Designing a minibinder for a Pirellulaceae thioredoxin domain protein

The target is a thioredoxin domain protein from Pirellulaceae, possibly one domain of a longer chain.

Target sequence: MLAADSAAAKPNERGRTAANTTEDDSDPAEPATDSAATDSAATDKSADVKWFTDYKRALKKAKQLKRPLLIEFAATWCVPCRIMEKKVWTDDAVQNALKKDVVPLRIDMDAKHAPPLIEKFKVEFVPTILIINDEEEELIREGFVNAEDFLKMVRKSSKKSSETLP

Starting binder sequence: QPSRREFNELMRELQRLNMEIRRENRDEDALREFLPSFDRVIDRAEDDEEWIRLLRRIIETMRRRLERLRR

Folding the sequences together gives this model.
Amino acid sequence: MLAADSAAAKPNERGRTAANTTEDDSDPAEPATDSAATDSAATDKSADVKWFTDYKRALKKAKQLKRPLLIEFAATWCVPCRIMEKKVWTDDAVQNALKKDVVPLRIDMDAKHAPPLIEKFKVEFVPTILIINDEEEELIREGFVNAEDFLKMVRKSSKKSSETLP
Amino acid sequence: QPSRREFNELMRELQRLNMEIRRENRDEDALREFLPSFDRVIDRAEDDEEWIRLLRRIIETMRRRLERLRR
């Protein structure tokens, strides 16, 4: 009998790591390994950028990174915002720009903290996409933009931002 | 491309209608009824021609809803 025969019948147990690592695209890290390594793999699958929701924190981060602050004003009742979520914010080049070229902040127009920002930036409709420099000066503003025009908008803001830096 | 220009024009009209319905319905119920009914269809559209057809149907639905709110 060699126990090897019964051990060979269980090769699936040794291959189980493949079943655990790749297919759960929204897996929250509830196992014992909610550590940084698991978080890295999970954030790679959810590779979508995490938007700031607090203006002061986002502005502070923009100053630290020397990047413009991008603000999307949106609302849960906004049909074009939903389409933008599906067609623009999921685009790979847009995601890369959000991670590398700006600090992304999303403001829900109905949130408790939105009114001072709505008034400060004179937001009249949703979606409104606004890019400001770290001195809170408006560089560019648009309503709905598709992915290509969003990327053009970001590139234009980078040129304007370098013009305003001392 | 013509379809890309048409998509952008339809999205601007959609934004206008969305804001007009919001103005006519302060409780936002009309718009909130749209989003769940559209999510499945929005997820399904894949190419520009499908998106243009989808946008036209959404716009028509929103125009009818706006007309009802104004009565």
């Amino acid at each position: 009998m060699l126990a090897a025969d019964s051990a060979a019948a269980k090769p699936n147990e040794r291959g189980r790591t493949a079943a655990n690592t790749t297919e759960d695209d929204s897996d929250p890290a509830e196992p014992a390994t909610d550590s940084a390594a698991t978080d890295s793999a999970a954030t790679d699958k959810s590779a979508d950028v995490k938007w700031f929701t607090d203006y002061k924190r986002a502005l502070k981060k923009a100053k630290q990174l020397k990047r413009p602050l991008l603000i999307e004003f949106a609302a849960t009742w906004c049909v074009p915002c939903r389409i933008m979520e599906k067609k623009v914010w999921t685009d790979d080049a847009v995601q890369n720009a959000l991670k590398k070229d700006v600090v992304p902040l999303r403001i829900d127009m109905d949130a408790k903290h939105a009114p001072p920002l709505i008034e400060k930036f004179k937001v009249e409709f949703v979606p409104t996409i606004l890019i400001i420099n770290d001195e809170e000066e408006e560089l560019i503003r648009e309503g709905f933009v598709n992915a290509e025009d969003f990327l053009k908008m970001v590139r234009k803001s980078s040129k304007k931002s370098s013009e305003t830096l001392p | 491309q013509p379809s890309r220009r048409e998509f952008n024009e339809l999205m601007r009209e959609l934004q206008r209608l969305n804001m007009e319905i919001r103005r006519e319905n302060r409780d936002e119920d009309a718009l909130r009824e749209f989003l769940p009914s559209f999510d499945r269809v929005i997820d399904r559209a894949e190419d520009d021609e499908e998106w243009i057809r989808l946008l036209r149907r959404i716009i028509e639905t929103m125009r009818r809803r706006l007309e009802r709110l104004r009565r």

All structures and binding outcomes here are computed predictions, untested by experiment.

Problem, round 1. With the starting binder as the reference, would you expect Q15->Y to loosen its hold on the target?

Solution. Yes, the predicted hold is far looser. Binder Q15, in helix 1, lies against target F125, V126 and P127 and hydrogen-bonds to the backbone of target F144. Tyrosine gives up that bond and the P127 contact. The binder shifts, gaining some helix 2 contacts but breaking its R4 salt bridge to target E148 and its N18 bond to the target V79 backbone. The ring probably cannot fit where the slimmer amide does.

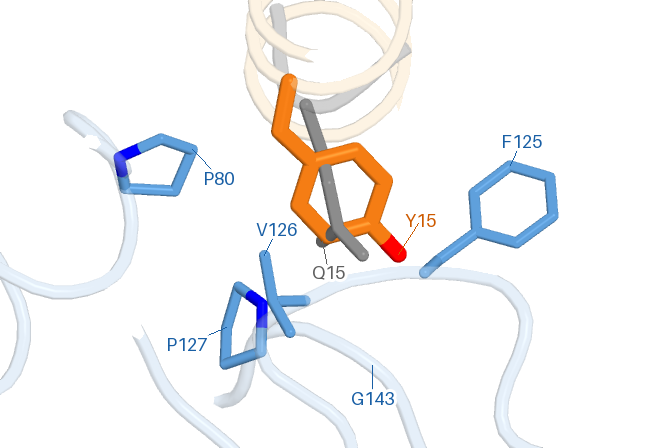
Q15->Y near target F125, V126 and P127, with the old binder laid onto the new pose, the old side chain gray, the new one orange and target residues blue. Throughout, dashed lines are the polar contacts of just the one model drawn; the discussion ignores those that don't recur across predictions.

Problem, round 2. Is L14->E + N18->D + R22->Y a favourable change for predicted binding?

Solution. No, it is computed to be very unfavourable. In the reference, these helix 1 residues cover the target stretch from W77 to P80. The variant has no reliable pose, so its contacts are unknown. Plausibly, new negative charges are costly beside nonpolar target V79 and P80, and aspartate lacks the hydrogen-bond donor of binder N18. No single mutation can be blamed.

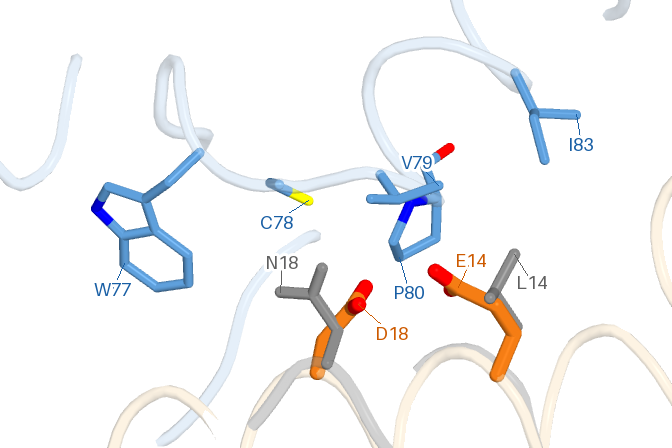
N18->D and L14->E near target C78, V79 and P80, with the variant laid onto the earlier pose.

Problem, round 3. R4->Q + L14->F + E28->D: good idea or bad idea for predicted binding?

Solution. Bad idea; predicted binding drops sharply. In the reference, binder R4 pairs with target E148, binder L14 touches target V79 and P80, and binder E28 rests on target W77. The variant cannot be placed with confidence. Crowding by phenylalanine and loss of the charge pair are possible causes, but neither is isolated.

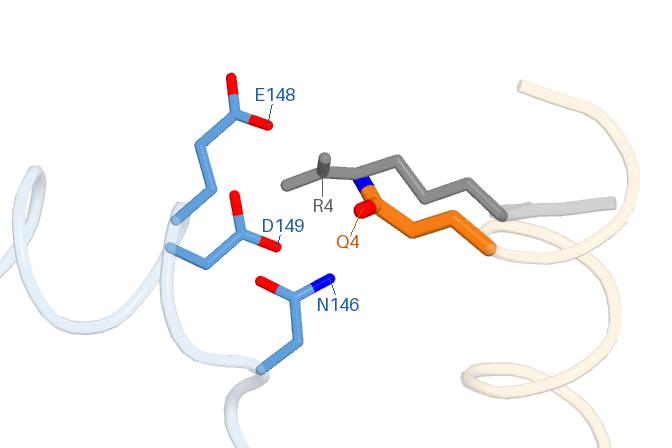
R4->Q near target N146, E148 and D149, with the variant laid onto the earlier pose.

Problem, round 4. Is the target predicted to be bound less tightly after I42->Y?

Solution. Yes, far less tightly in the model. Binder I42, in helix 2, lies against target K86, whose long hydrocarbon stem can suit an aliphatic neighbour. No dependable pose emerges with tyrosine. This mutation alone accounts for the loss, though excess bulk is only a guess at the reason.

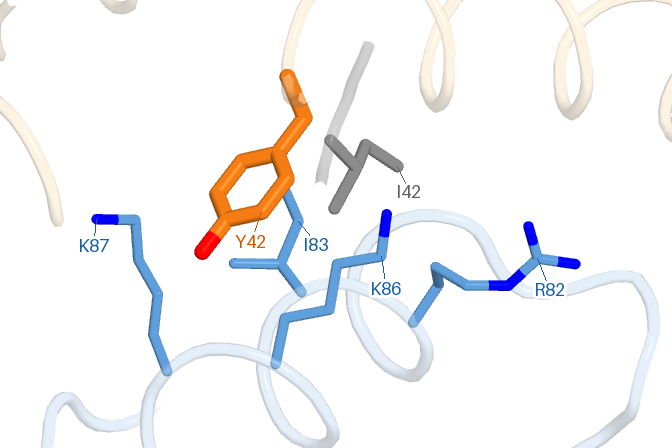
I42->Y beside target R82, I83, K86 and K87.

Problem, round 5. Would you expect L14->I + L31->E + D43->R to weaken the binder's grip?

Solution. Yes, the modelled grip weakens greatly. Binder I14 still meets target V79 and P80, but binder E31 only grazes target W77, which leucine covered, and binder E28 leaves that ring too. Binder R43 replaces a salt bridge to target K86 with a backbone hydrogen bond. Uncovering the tryptophan and putting a positive charge near the lysine may both contribute.

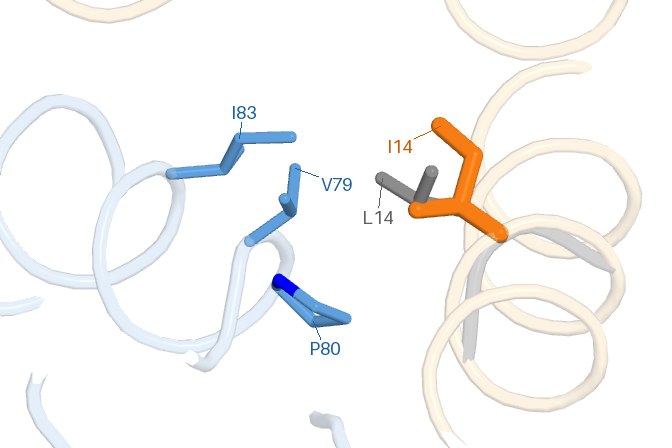
L14->I near target V79, P80 and I83, with the old binder laid onto the new pose.

Problem, round 6. Could you say whether the predictions favour N18->L + R22->I + I42->Q?

Solution. They strongly disfavour it. In the reference, binder N18 bonds to the target V79 backbone, binder R22 lies on target W77, and binder I42 meets target K86. A leucine side chain cannot hydrogen-bond, and isoleucine has less reach than arginine. Either could matter, but there is no trustworthy new pose to check.

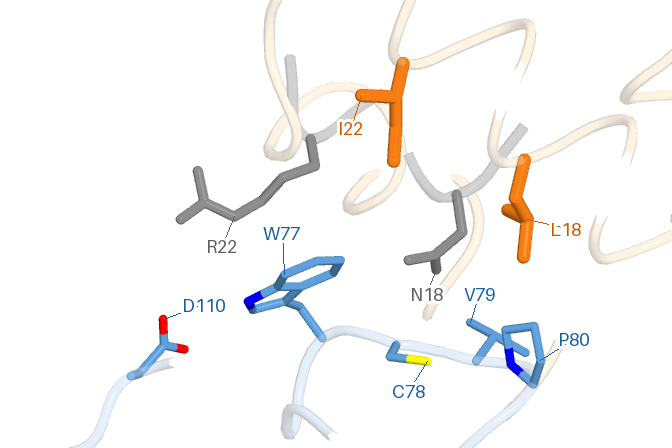
N18->L and R22->I near target W77, C78, V79 and P80.

Problem, round 7. Is L14->I + Q15->E + E28->P a good or a bad idea for modelled affinity?

Solution. A bad one; modelled affinity falls steeply. Binder I14 keeps the partners leucine had. Binder E15 retains the bond to the target F144 backbone but trades target F125 and V126 for P80, while binder P28 loses target W77. The salt bridge from binder R4 also goes. A charge in a largely nonpolar site may be costly, and proline may disturb helix 2.

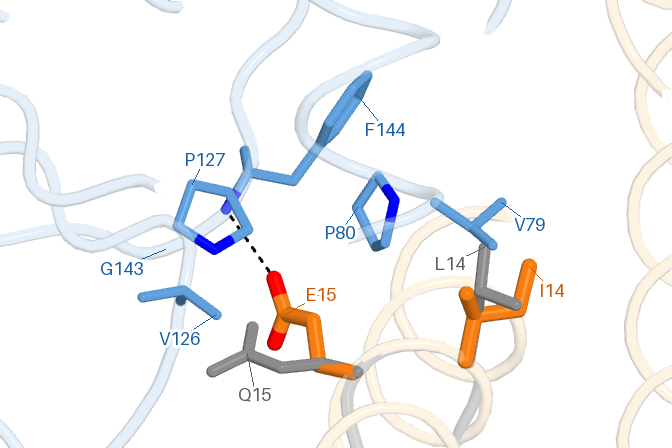
Q15->E and L14->I near target V79, P80, P127 and F144, with the old binder laid onto the new pose.

Problem, round 8. Will the modelled complex be less tight after Q15->R + I42->A + D43->L?

Solution. Yes, it is predicted to be much less tight. With no credible pose, only the old contacts offer clues. Arginine may be too long for the site binder Q15 occupies beside target P127 and F144. In helix 2, alanine offers target K86 less surface, and leucine cannot form a salt bridge with it.

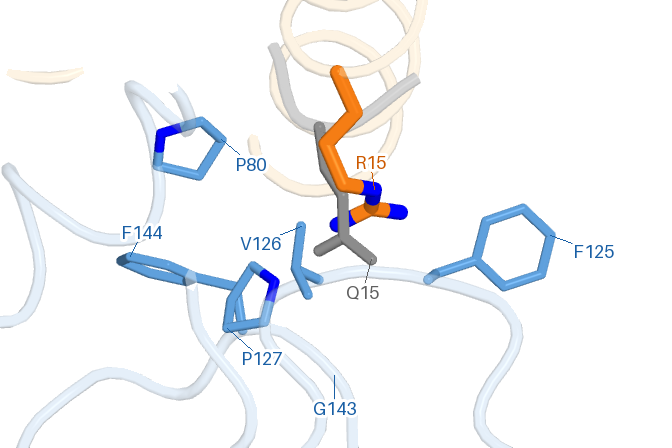
Q15->R among target F125, V126, P127 and F144.

Problem, round 9. Would you expect M62->F to loosen the binder's hold?

Solution. No, the predicted hold tightens, and this variant becomes the reference. Binder position 62, in helix 3, touches target V79 both before and after. Binder F38 now reaches V79 too, binder I42 meets target I83, and binder N18 adds a bond to the target W77 backbone. Binder L14 loses target V79, and binder E28 loses target W77. The larger, rigid ring seems to settle the helices more snugly around the valine.

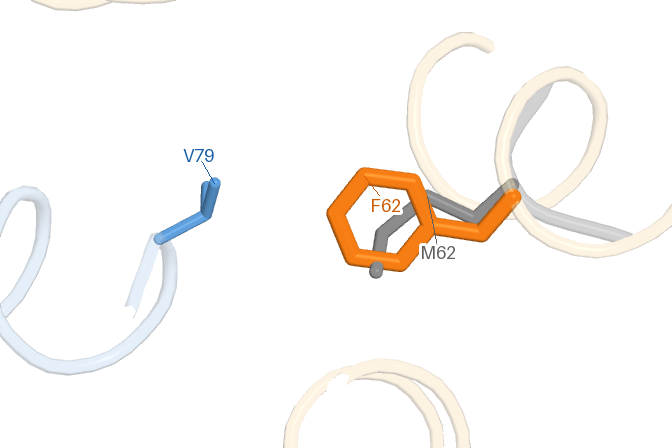
M62->F beside target V79.

Problem, round 10. Is M11->E + R23->Y + L35->M expected to be favourable for binding?

Solution. No, the prediction is highly unfavourable. Binder M11 spans target P80, I83 and F144, whereas glutamate keeps only F144, and nearby binder F7 loses target K87 and F144. Binder Y23 gains target W77 and binder M35 adds target R82, but these and other gains do not compensate. A charge on the hydrophobic patch is a likely cause, though it is not tested alone.

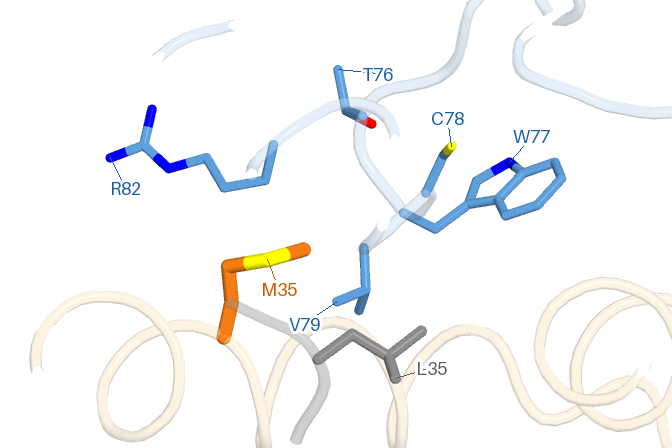
L35->M near target W77, V79 and R82, with the old binder laid onto the new pose.

Problem, round 11. R4->Q + F7->E + P36->Y: good or bad for predicted binding?

Solution. Neither, really. Predicted binding holds about steady, and the reference stays. Binder Q4 keeps target E148 through a hydrogen bond in place of a salt bridge. Binder E7 gives up target K87 and F144, and binder Q15 loses its bond to the target backbone, while binder Y36 gains target R82. That new contact may offset the losses, but the effects cannot be separated.

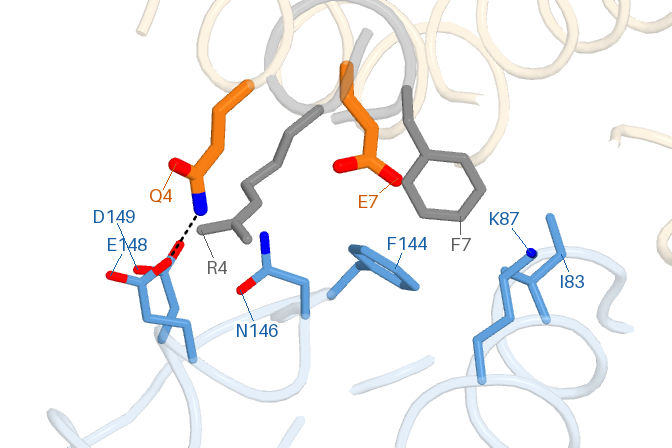
R4->Q and F7->E near target K87, F144, N146 and E148.

Problem, round 12. Is the target expected to be held less tightly after D39->N?

Solution. Yes, far less tightly by prediction. Binder D39, in helix 2, sits against target R82 and forms a salt bridge with it. Asparagine is nearly the same size but neutral, and makes only a hydrogen bond. With no other contacts changing, the negative charge appears to be what matters.

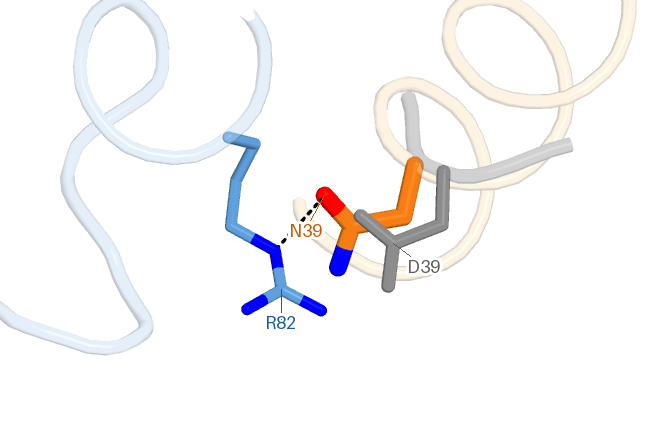
D39->N beside target R82.

Problem, round 13. Would you expect Q15->E alone to loosen the hold on the target?

Solution. Yes, the computed hold loosens greatly. Glutamate keeps the bond to the target F144 backbone but leaves target F125, V126 and P127 for P80 and F144. Binder N18 loses its bond to target W77, and new contacts from binder E28 and R32 do not rescue the design. Taken with the tyrosine and arginine variants, this suggests that the site prefers a slim, neutral amide.

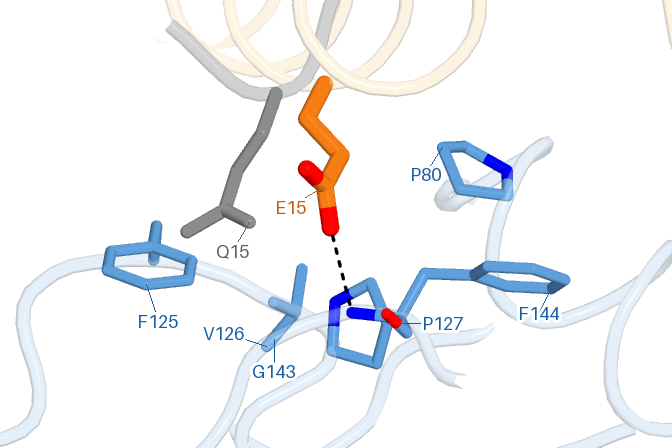
Q15->E among target P80, F125, V126, P127 and F144.

Problem, round 14. Could you say whether F7->Y + R23->K + D39->N is favourable in the model?

Solution. It is very unfavourable for predicted binding. Binder Y7 keeps target F144 but loses target K87, and binder position 23 goes from brushing target E124 to having no steady partner. Binder N39 again reduces the salt bridge with target R82 to a hydrogen bond. Round 12 suggests that this could suffice, so the other mutations cannot be judged.

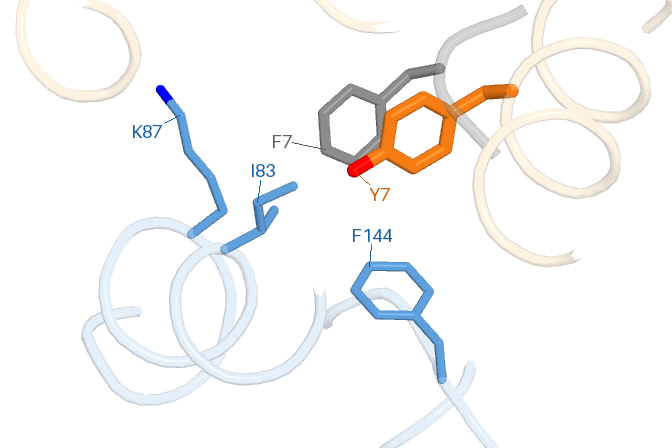
F7->Y near target I83, K87 and F144.

Problem, round 15. N8->S: good idea or bad idea for computed affinity?

Solution. Bad idea; computed affinity drops a long way. Binder N8, in helix 1, hydrogen-bonds to target N146, which serine scarcely reaches. The shorter side chain probably cannot span the gap, and a new bond from binder R32 to target T76 does not make up for it.

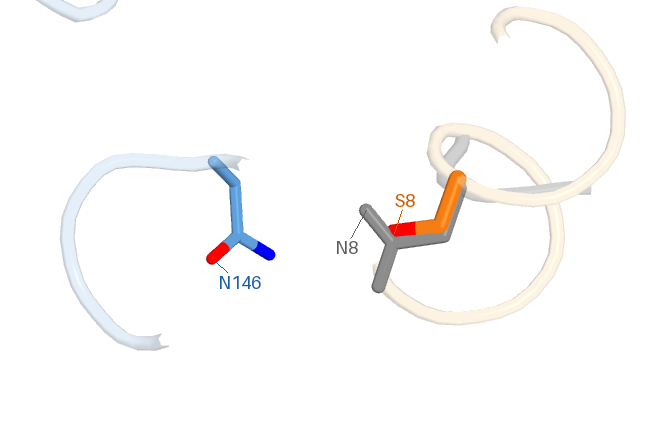
N8->S beside target N146, with the old binder laid onto the new pose.

Problem, round 16. Is the target predicted to be bound less tightly after M19->N + L31->F + P36->R?

Solution. No, more tightly in the model, and all three mutations enter the reference. Binder N19 gives up target W77, stays against target F125 and adds a hydrogen bond to the target V126 backbone. Binder F31 keeps target W77, now with an aromatic ring, while binder R36 has no steady partner. Binder I42 gains a backbone hydrogen bond with target K86, though binder F38 and I58 leave target V79. The new bonds and the ring contact are plausible contributors, but no mutation earns the credit alone.

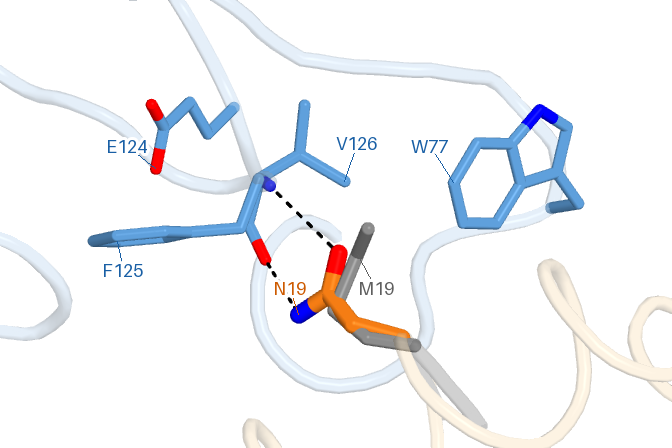
M19->N near target W77, E124, F125 and V126.

The best design overall carries M19->N + L31->F + P36->R + M62->F. It is predicted to bind far better than the starting binder, with a confidently modelled interface.

Final binder sequence: QPSRREFNELMRELQRLNNEIRRENRDEDAFREFLRSFDRVIDRAEDDEEWIRLLRRIIETFRRRLERLRR

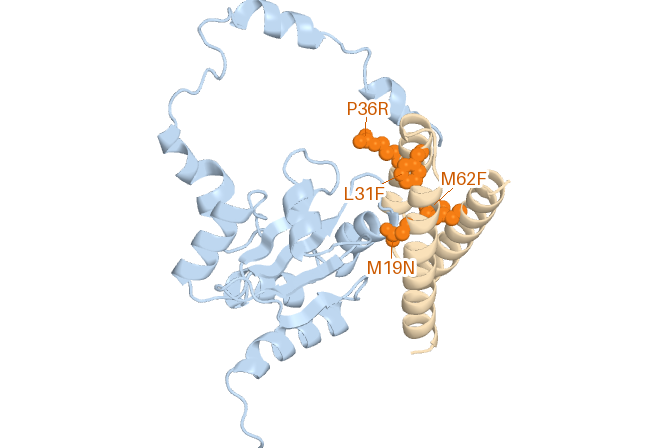
The whole final complex, with the target pale blue, the binder pale orange and the side chains that differ from the start as orange spheres.

The predictions favour a binder that covers target W77, V79, P80, I83 and F144 with mostly nonpolar surface. Binder M11 and L14 supply it from helix 1, F31, L35 and I42 from helix 2, and W51 and F62 from helix 3, while binder R22 also lies against target W77. Phenylalanine at binder position 62 is the only gain shown in isolation.

Around this patch, the predictions favour neutral amides of suitable length: binder N8 for target N146, and binder Q15, N18 and N19 for the target backbone. They also favour a negative charge at binder position 39, facing target R82. Binder positions 4, 7 and 36 tolerate change in at least one combination.

For predicted binding, the clearest things to avoid in the binder are tyrosine or glutamate at 15, tyrosine at 42, shortening N8 and neutralising D39. Combined mutations suggest, less firmly, keeping acidic side chains out of the hydrophobic binder positions 11, 14 and 31.